# Fitting a nanobody to a bacterial PAS domain

A patch of helix, strand and loop poses an awkward chemical problem. Its charged side chains and exposed backbone are comfortable in water, so a binder that covers them must replace the hydrogen bonds it takes away, while also fitting the nonpolar groups in between. Here the patch belongs to a bacterial PAS domain-containing protein, and the binder is a nanobody. All structures and binding outcomes below are computed, not measured.

Target sequence: LYQYRLRPDGSSHFPCASARIQEIYGVAPEDVVEDATPAFAALHPEDRDRVHETIQASGQSLALWHDEYRVQFPDGRVIWVEGEASPEAMPDGSILWHGYIHDVTSRRRSAEELRLAAKVFEHAGEGILVTDAQGHIVNVNRAFSVITGYAREEVMGQTPRLLESDRYDDEFY

Starting nanobody: EVQLVESGGGLVQAGGSLRLSCVASGITDPNSWRAWYRQPPGNERDWVATINPAGPAYADSVKGRFTVSRDNAKNTLYLQMNSLEPEDTATYYCWDIFKQIWGQGTLVTVSS

A model of the two together, with the target as the first chain:
């Protein structure tokens, strides 16, 4: 959990940040308690301006801030971070965000691997059909539909032997 | 494109008052942070006052003497300066935080 504060004079800082900010941004909490600059310098250069824009839009409208962006460590390692925070207008004229950040690199990598596997499955040159342990069809790729003439929706949940055949029924098992 | 034009500066005796205006041209966001800064002769620009969604805010040196306000229908930011002191002598700039745009400034000179 953290708090981020944008003061009326344009300066900003993290008045409350857990040790997690060091894990995720590579900056010590004490280095940003008075000045947020080290945290923003940790952002991947390609994401800095965009992240500033999403924060500014949140502070301008007082709407929830949500963003996903990269952090680049000095050694070149890059992680993905998701941040979410609620802005609050303070009596002193500052805007205070209450929120959290967390490393989503593993989630994003897994989603990309799944997306790539789905593309390979869908665009493979051979018809592919996947069944559960009981033999019911749970998925087919594009080539299966082209070869057999069945749309995915027509075959889901059925057994391959129950389909009116084209020449590939036995070959797909 | 947004442009900011300040006006209302001039020479005033200590204890006097001035009202500065900053007119924004172009399409502006009524919720945008708008601020006054000042640059005393030979010194850096200092923050004076801001109006944002949290309301008006002031530097300690001007609290109780200056009032920032805006008229969204006219796209105009105002700074009412009362009880002026020679230390208030500076070029006053209007600033829009999100557009990162400065005006050209208007000079205020407070004589003792």
């Amino acid at each position: 959990l953290y708090q981020y504060r944008l003061r009326p004079d344009g300066s900003s800082h993290f008045p409350c940040a857990s040790a997690r900010i060091q894990e995720i941004y590579g900056v010590a909490p004490e280095d940003v308690v008075e000045d947020a600059t080290p945290a923003f310098a940790a952002l991947h250069p390609e994401d800095r301006d965009r992240v500033h824009e999403t924060i500014q839009a949140s502070g301008q409208s007082l709407a929830l801030w949500h963003d996903e962006y990269r952090v680049q460590f000095p050694d070149g390692r890059v992680i993905w971070v998701e941040g979410e925070a609620s802005p609050e207008a303070m009596p002193d004229g500052s805007i205070l965000w209450h929120g959290y950040i967390h490393d989503v690199t593993s989630r994003r990598r897994s989603a990309e691997e799944l997306r790539l596997a789905a593309k390979v499955f869908e665009h493979a040159g051979e018809g592919i059909l996947v069944t559960d342990a009981q033999g019911h069809i749970v998925n087919v790729n594009r080539a299966f539909s082209v070869i057999t003439g069945y749309a995915r929706e027509e075959v889901m949940g059925q057994t391959p032997r129950l389909l009116e055949s084209d020449r590939y029924d036995d070959e797909f098992y | 494109e947004v442009q900011l034009v300040e006006s209302g500066g001039g020479l005033v005796q200590a204890g006097g008052s001035l009202r500065l205006s900053c007119v924004a041209s172009g399409i502006t966001d009524p919720n945008s942070w708008r601020a006054w800064y000042r640059q005393p002769p030979g010194n850096e620009r200092d923050w004076v006052a801001t109006i944002n969604p949290a309301g008006p805010a002031y530097a300690d040196s001007v609290k109780g003497r200056f009032t920032v306000s805006r008229d969204n229908a006219k796209n105009t930011l105002y700074l009412q300066m009362n009880s002026l002191e020679p230390e208030d002598t500076a070029t006053y700039y209007c600033w829009d935080i999100f557009k990162q745009i400065w005006g050209q400034g208007t000079l205020v000179t407070v004589s003792s």

Residues are numbered sequentially along each chain, without an antibody numbering scheme. Every substitution is in the nanobody, and each variant is built from and compared with the incumbent, the best design so far.

## CDR1 and its surroundings

Problem: What happens when CDR1 takes Asp29Phe and Ser32Gln together?

Solution: Predicted binding is improved, and this variant becomes the incumbent. Asp29 hydrogen-bonds to target Gln60, whereas Phe29 has no lasting contact. Gln32, like the serine, only grazes Gln60. That hydrogen bond appears dispensable, but the contacts do not explain the gain.

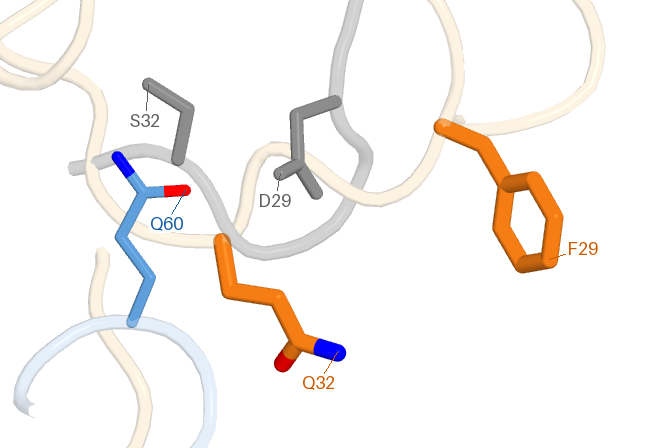
Asp29Phe and Ser32Gln near target Gln60, with old side chains gray, new ones orange and target residues blue. In every panel, a dashed line is a polar contact in that particular model; a bond that most other predictions lack is treated as absent in the text.

Problem: How does the interface respond to Trp33Phe in CDR1 with Phe98His in CDR3?

Solution: The modelled interaction gets much weaker. In the incumbent, Trp33 lies against target Leu6, Arg7, Pro8 and Ile95, and Phe98 against Gln56 and Gln60. The variant has no reliable placement. A smaller ring at 33 and a more polar one at 98 could each cost packing.

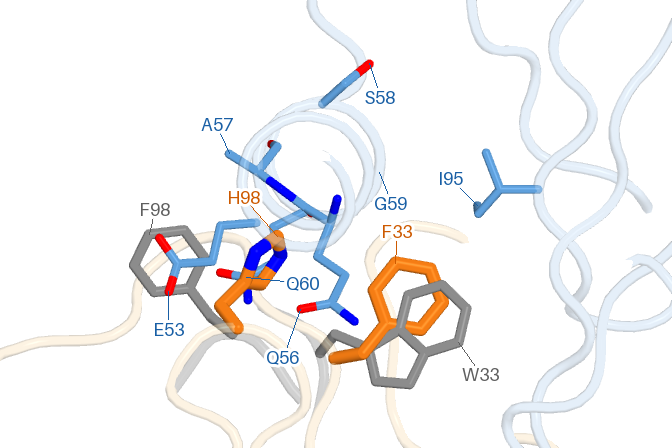
Trp33Phe and Phe98His laid onto the earlier pose, near target Gln56, Gln60 and Ile95.

## CDR2 and the neighbouring loops

Problem: What does Pro53Ile do in CDR2?

Solution: Predicted binding is essentially unchanged, so the incumbent stays. Pro53 rests on target Gln60 and Leu62, while isoleucine keeps only Leu62. A nonpolar contact with that leucine may be enough here.

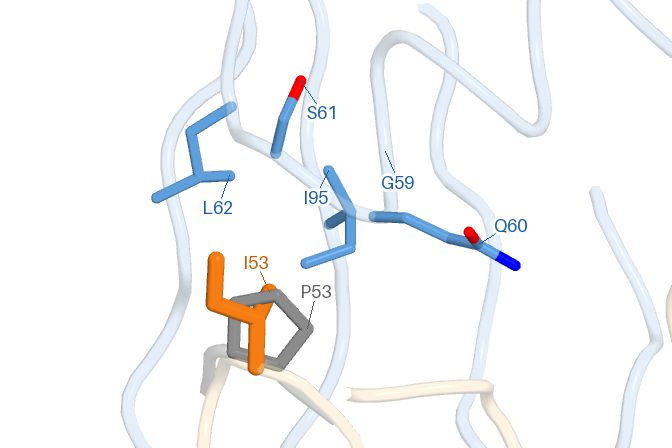
Pro53Ile beside target Gln60 and Leu62.

Problem: What follows from Ala54Gly in CDR2 plus Ile97Met in CDR3?

Solution: Predicted binding is weaker. Ala54 fits against target Ala89 and Gly93; glycine, lacking the methyl group, merely brushes that region. Met97 settles against target Leu6 and Gln56, which isoleucine hardly reaches. The lost methyl may outweigh this gain, though neither substitution is tested alone.

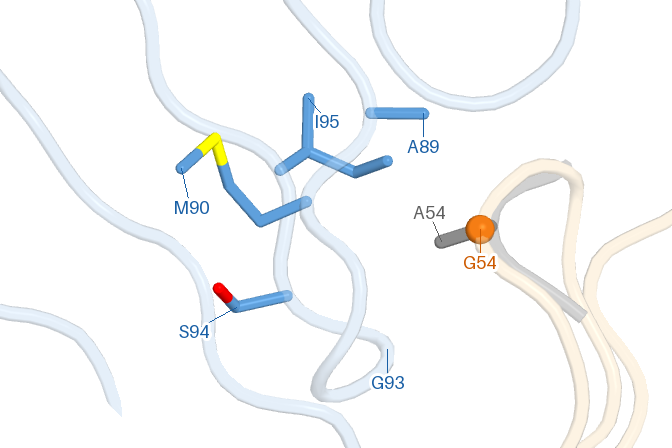
Ala54Gly beside target Ala89, Met90 and Gly93.

Problem: How does Thr50Leu fare in CDR2?

Solution: Predicted binding is sharply reduced. Thr50 both presses against target Pro8 and hydrogen-bonds to its backbone, and with leucine no dependable pose emerges. Proline has no backbone NH, so threonine presumably donates to its carbonyl. Leucine is bulkier and cannot donate.

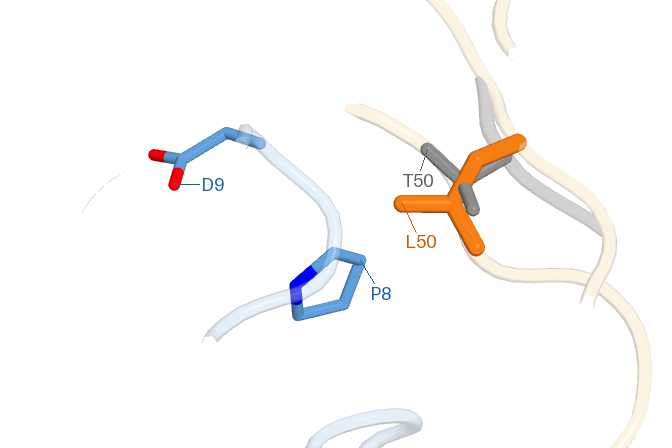
Thr50Leu laid onto the earlier pose, beside target Pro8 and Asp9.

Problem: What about two charged residues, Asn31Arg in CDR1 and Thr50Glu?

Solution: The modelled interaction becomes far weaker, with no trustworthy pose. Asn31 only skims target Gln60, so Thr50's bond to Pro8 is the likelier loss. Glutamate is polar, but its carboxylate cannot donate to a carbonyl and would sit close to target Asp9.

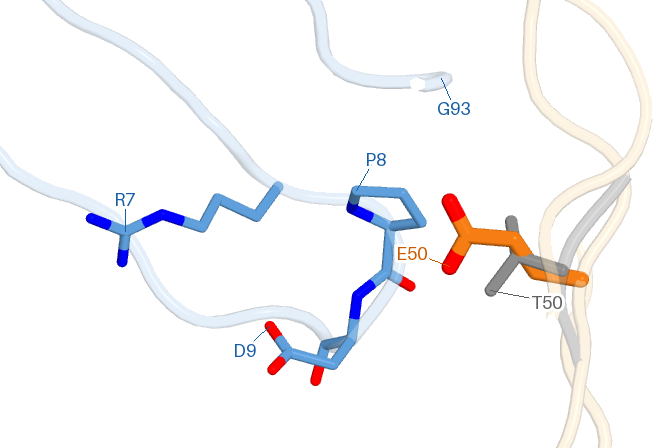
Thr50Glu laid onto the earlier pose, near target Arg7, Pro8 and Asp9.

Problem: What do Pro53Asn and Ala54Val do side by side in CDR2?

Solution: Predicted binding is much weaker. Asn53 gives up target Leu62 but hydrogen-bonds to the backbone of Gly59 and Gln60, and Val54 keeps alanine's partners, Ala89 and Gly93. Elsewhere, nanobody Trp95 gains contact with target Gly10, while nanobody Trp47 loses a hydrogen bond to the Pro8 backbone. The new bonds may come at the price of a shifted fit.

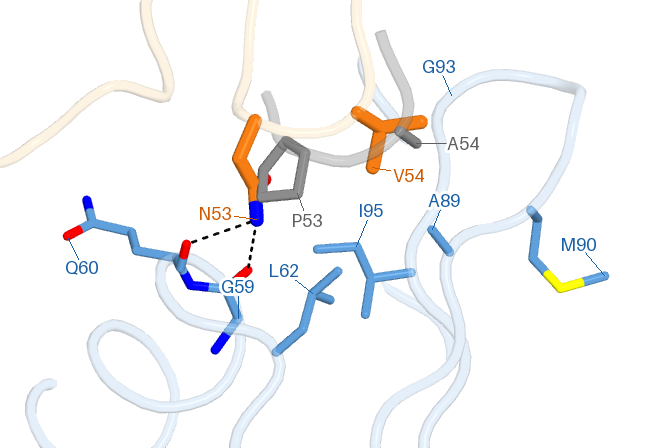
Pro53Asn and Ala54Val among target Gly59, Gln60, Leu62, Ala89 and Gly93.

Problem: Where does Thr50Gln lead when paired with Gln100Tyr in CDR3?

Solution: To greatly reduced predicted binding and an uncertain pose. Gln100 has only a glancing contact with target Gln56 to lose, whereas Thr50 holds Pro8. Glutamine can donate a hydrogen bond but may be too long to make this one. The tyrosine could also contribute.

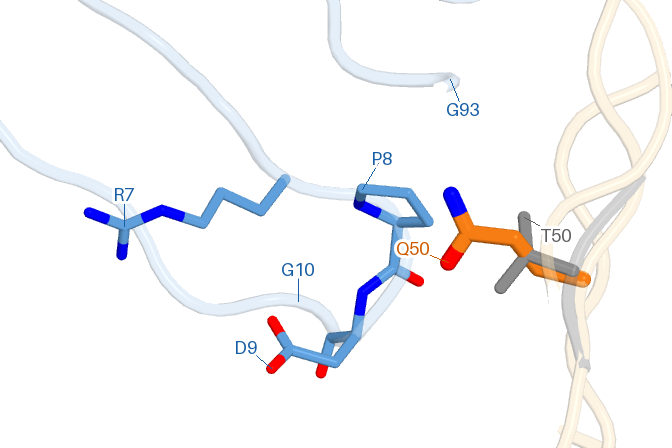
Thr50Gln laid onto the earlier pose, near target Pro8, Asp9 and Gly10.

Problem: What is the effect of Asn31Asp together with Ala54Gly?

Solution: The modelled interaction gets far weaker, and the nanobody cannot be placed with confidence. Glycine removes the methyl that meets target Ala89 and Gly93, and may loosen CDR2. The drop exceeds that of the earlier Ala54Gly variant, so the accompanying substitution seems to matter, although Asn31 scarcely reaches target Gln60.

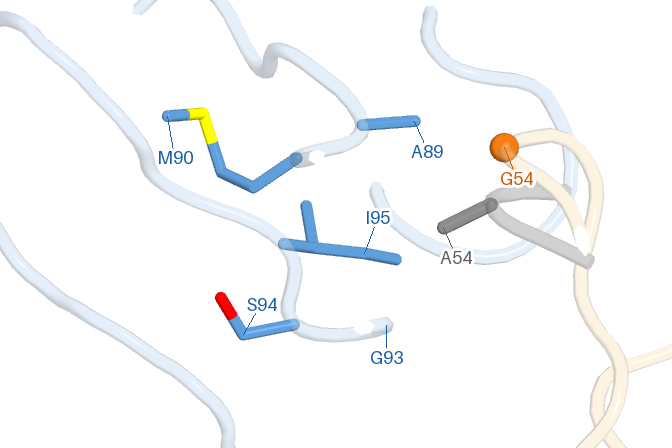
Ala54Gly near target Ala89, Gly93 and Ile95.

## CDR3 and its partners

Problem: How do Asn31Pro in CDR1 and Asp96Ala in CDR3 affect the complex?

Solution: Predicted binding is heavily reduced, and no convincing pose remains. Asn31 just brushes target Gln60 and Asp96 has no persistent target contact, so lost contacts cannot account for this. Proline's rigid backbone or the missing aspartate might alter the nanobody's own loop shapes.

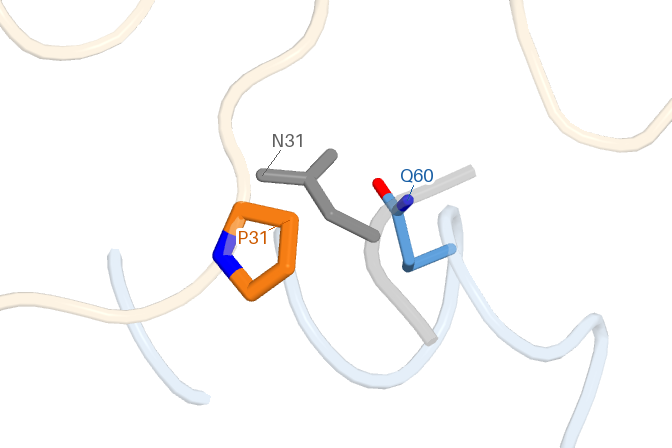
Asn31Pro near target Gln60.

Problem: What happens when CDR3 takes Ile97Phe and Gln100Arg?

Solution: The modelled interaction gets stronger, and both substitutions pass into a new incumbent. The old side chains make only faint contacts, Ile97 with target Leu6 and Gln56, and Gln100 with Gln56. Phe97 now lies against target Asp9 and Gly10, where glycine's lack of a side chain plausibly leaves room for a flat ring. Arg100 forms a salt bridge with Asp49 and leans on His52 in the target's helical region. Either or both could supply the gain.

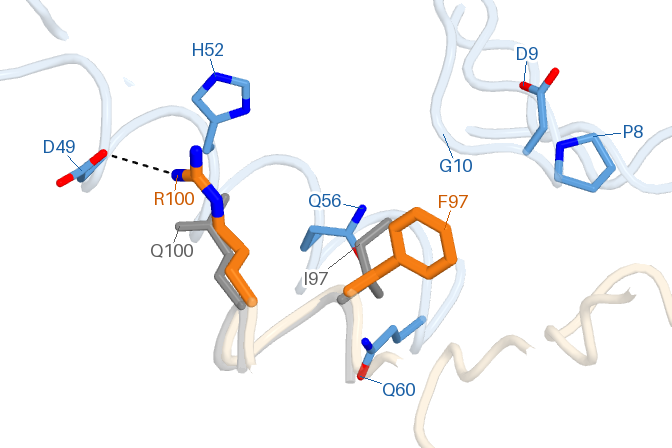
Ile97Phe and Gln100Arg with target Asp9, Gly10, Asp49 and His52.

Problem: What does Asn31Lys do in combination with Phe97Ile?

Solution: Predicted binding is reduced. Lys31 grazes target Gln60 just as asparagine does. Ile97 contacts target Gln56 but gives up the ring's hold on Asp9 and Gly10. This suggests that Phe97 contributes even with Arg100 present, though the lysine's effect cannot be separated out.

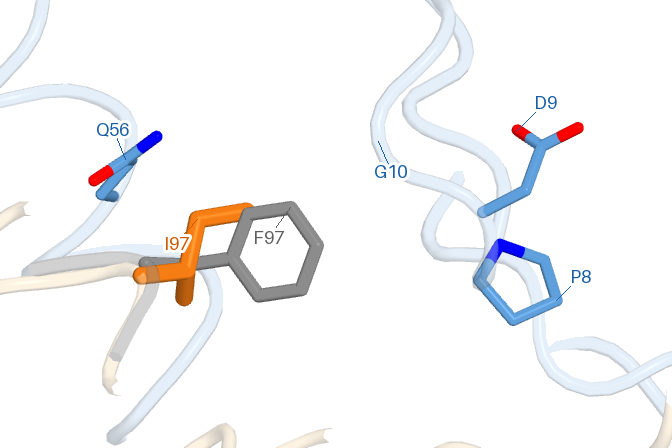
Phe97Ile near target Asp9, Gly10 and Gln56.

Problem: How do two conservative substitutions, Asn52Gln in CDR2 and Arg100Lys, fare?

Solution: Predicted binding is far weaker, and the pose becomes unreliable. Asn52 hydrogen-bonds to the backbone of target Gly93, a geometry that one extra methylene could spoil. Lysine keeps the positive charge but lacks the flat guanidinium group that may suit target Asp49 and His52. Either change could be responsible.

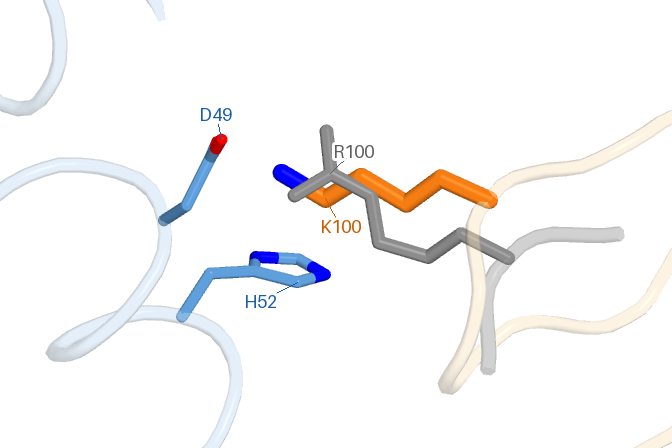
Arg100Lys beside target Asp49 and His52.

## Backbone contacts and the helical face

Problem: What comes of Thr50Ile with Ala54Gly in CDR2?

Solution: A much weaker modelled interaction, without a settled pose. Isoleucine branches like threonine but lacks the hydroxyl for target Pro8, and glycine again withdraws the methyl from Ala89 and Gly93. Branching alone seems insufficient at 50, although the glycine clouds that reading.

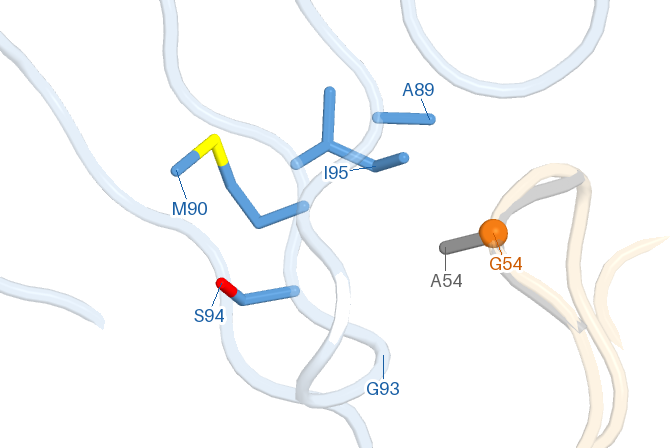
Ala54Gly laid onto the earlier pose, near target Ala89 and Gly93.

Problem: How does the nanobody behave with Trp33Phe and Thr50Asp?

Solution: Predicted binding is greatly reduced. In the incumbent, Trp33 touches target Leu6, Gln60 and Ile95, and Thr50 bonds to Pro8. The variant docks differently, with Phe33 against target Thr37, Ala41 and Arg48, and Asp50 in a salt bridge with Arg48. These contacts replace the original ones, so the new salt bridge is no sign of progress.

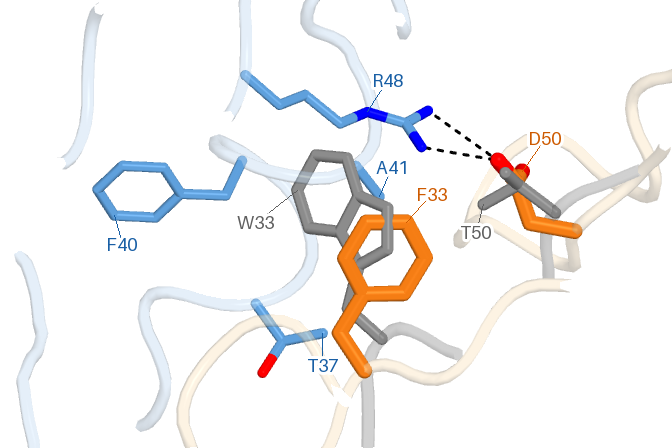
Trp33Phe and Thr50Asp near target Thr37, Ala41 and Arg48, with the old binder laid onto the new pose.

Problem: What does Asn52Leu do on its own in CDR2?

Solution: The modelled interaction gets much weaker, leaving no credible pose. Leucine is roughly asparagine's shape but cannot hydrogen-bond to the backbone of target Gly93. Taken with the glutamine variant, this suggests that the position needs both a polar group and the right length.

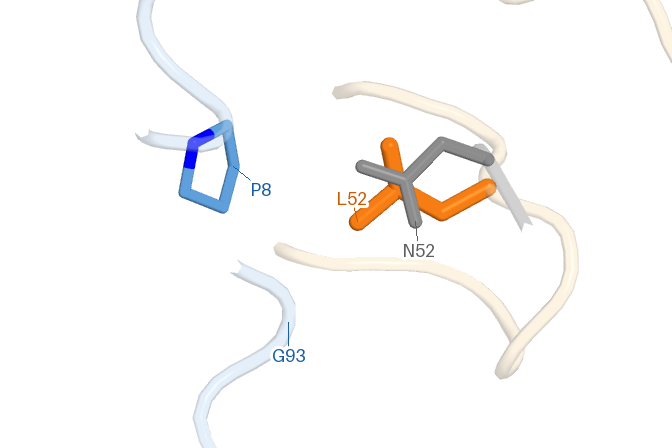
Asn52Leu near target Pro8 and Gly93.

Problem: What does Phe98Leu do on its own in CDR3?

Solution: Predicted binding is stronger, and the variant becomes the incumbent. Phe98 spreads over target Glu53, Gln56, Ala57 and Gln60, while leucine keeps just Gln56 and Ala57. However, nanobody Trp33 and Phe97 both gain contact with Gln56. A smaller side chain that is still nonpolar may let its neighbours sit closer to the helix.

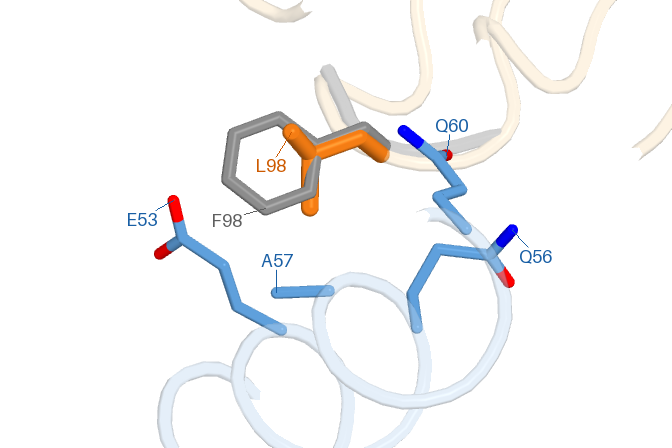
Phe98Leu against target Glu53, Gln56, Ala57 and Gln60.

## What the site asks for

The Phe98Leu variant is the best design overall, also carrying Asp29Phe, Ser32Gln, Ile97Phe and Gln100Arg. Its predicted binding is much stronger than the starting nanobody's, and its modelled interface is moderately confident.

Final nanobody: EVQLVESGGGLVQAGGSLRLSCVASGITFPNQWRAWYRQPPGNERDWVATINPAGPAYADSVKGRFTVSRDNAKNTLYLQMNSLEPEDTATYYCWDFLKRIWGQGTLVTVSS

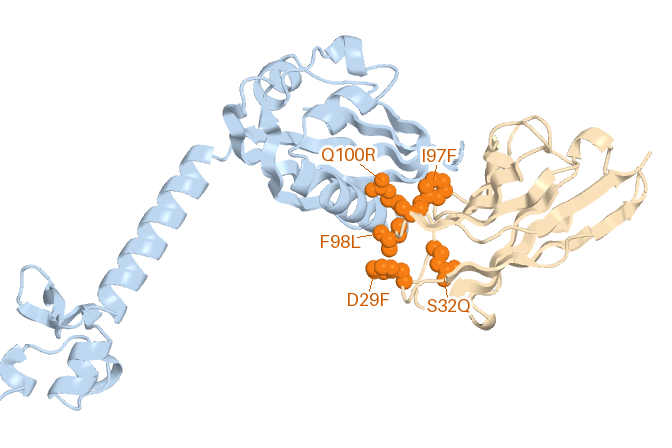
The final complex, with the target pale blue, the binder pale orange and side chains that differ from the start as orange spheres.

The predictions favor precise hydrogen bonds to the target's loop backbone: a small, neutral hydroxyl at nanobody position 50 for Pro8, and a short amide at 52 for Gly93. Framework residues Tyr37 and Trp47 add bonds to the backbone of target Asp9 and Pro8, respectively.

Around these, they favor a broad tryptophan at 33 over target Leu6, Ile95 and the helix, a nonpolar residue at 53 for Leu62, and alanine at 54 for Ala89 and Gly93. In CDR3, they favor an aromatic ring at 97 over target Asp9 and Gly10, leucine at 98 against Gln56 and Ala57, and arginine at 100 for Asp49 and His52. The unaltered Lys99 adds a salt bridge with target Glu53.

The clearest things to avoid are leucine or other replacements at Thr50 and Asn52. Phenylalanine at 33, glycine at 54 and substitutions at 31 also accompany weaker predicted binding, though they appear only in paired changes.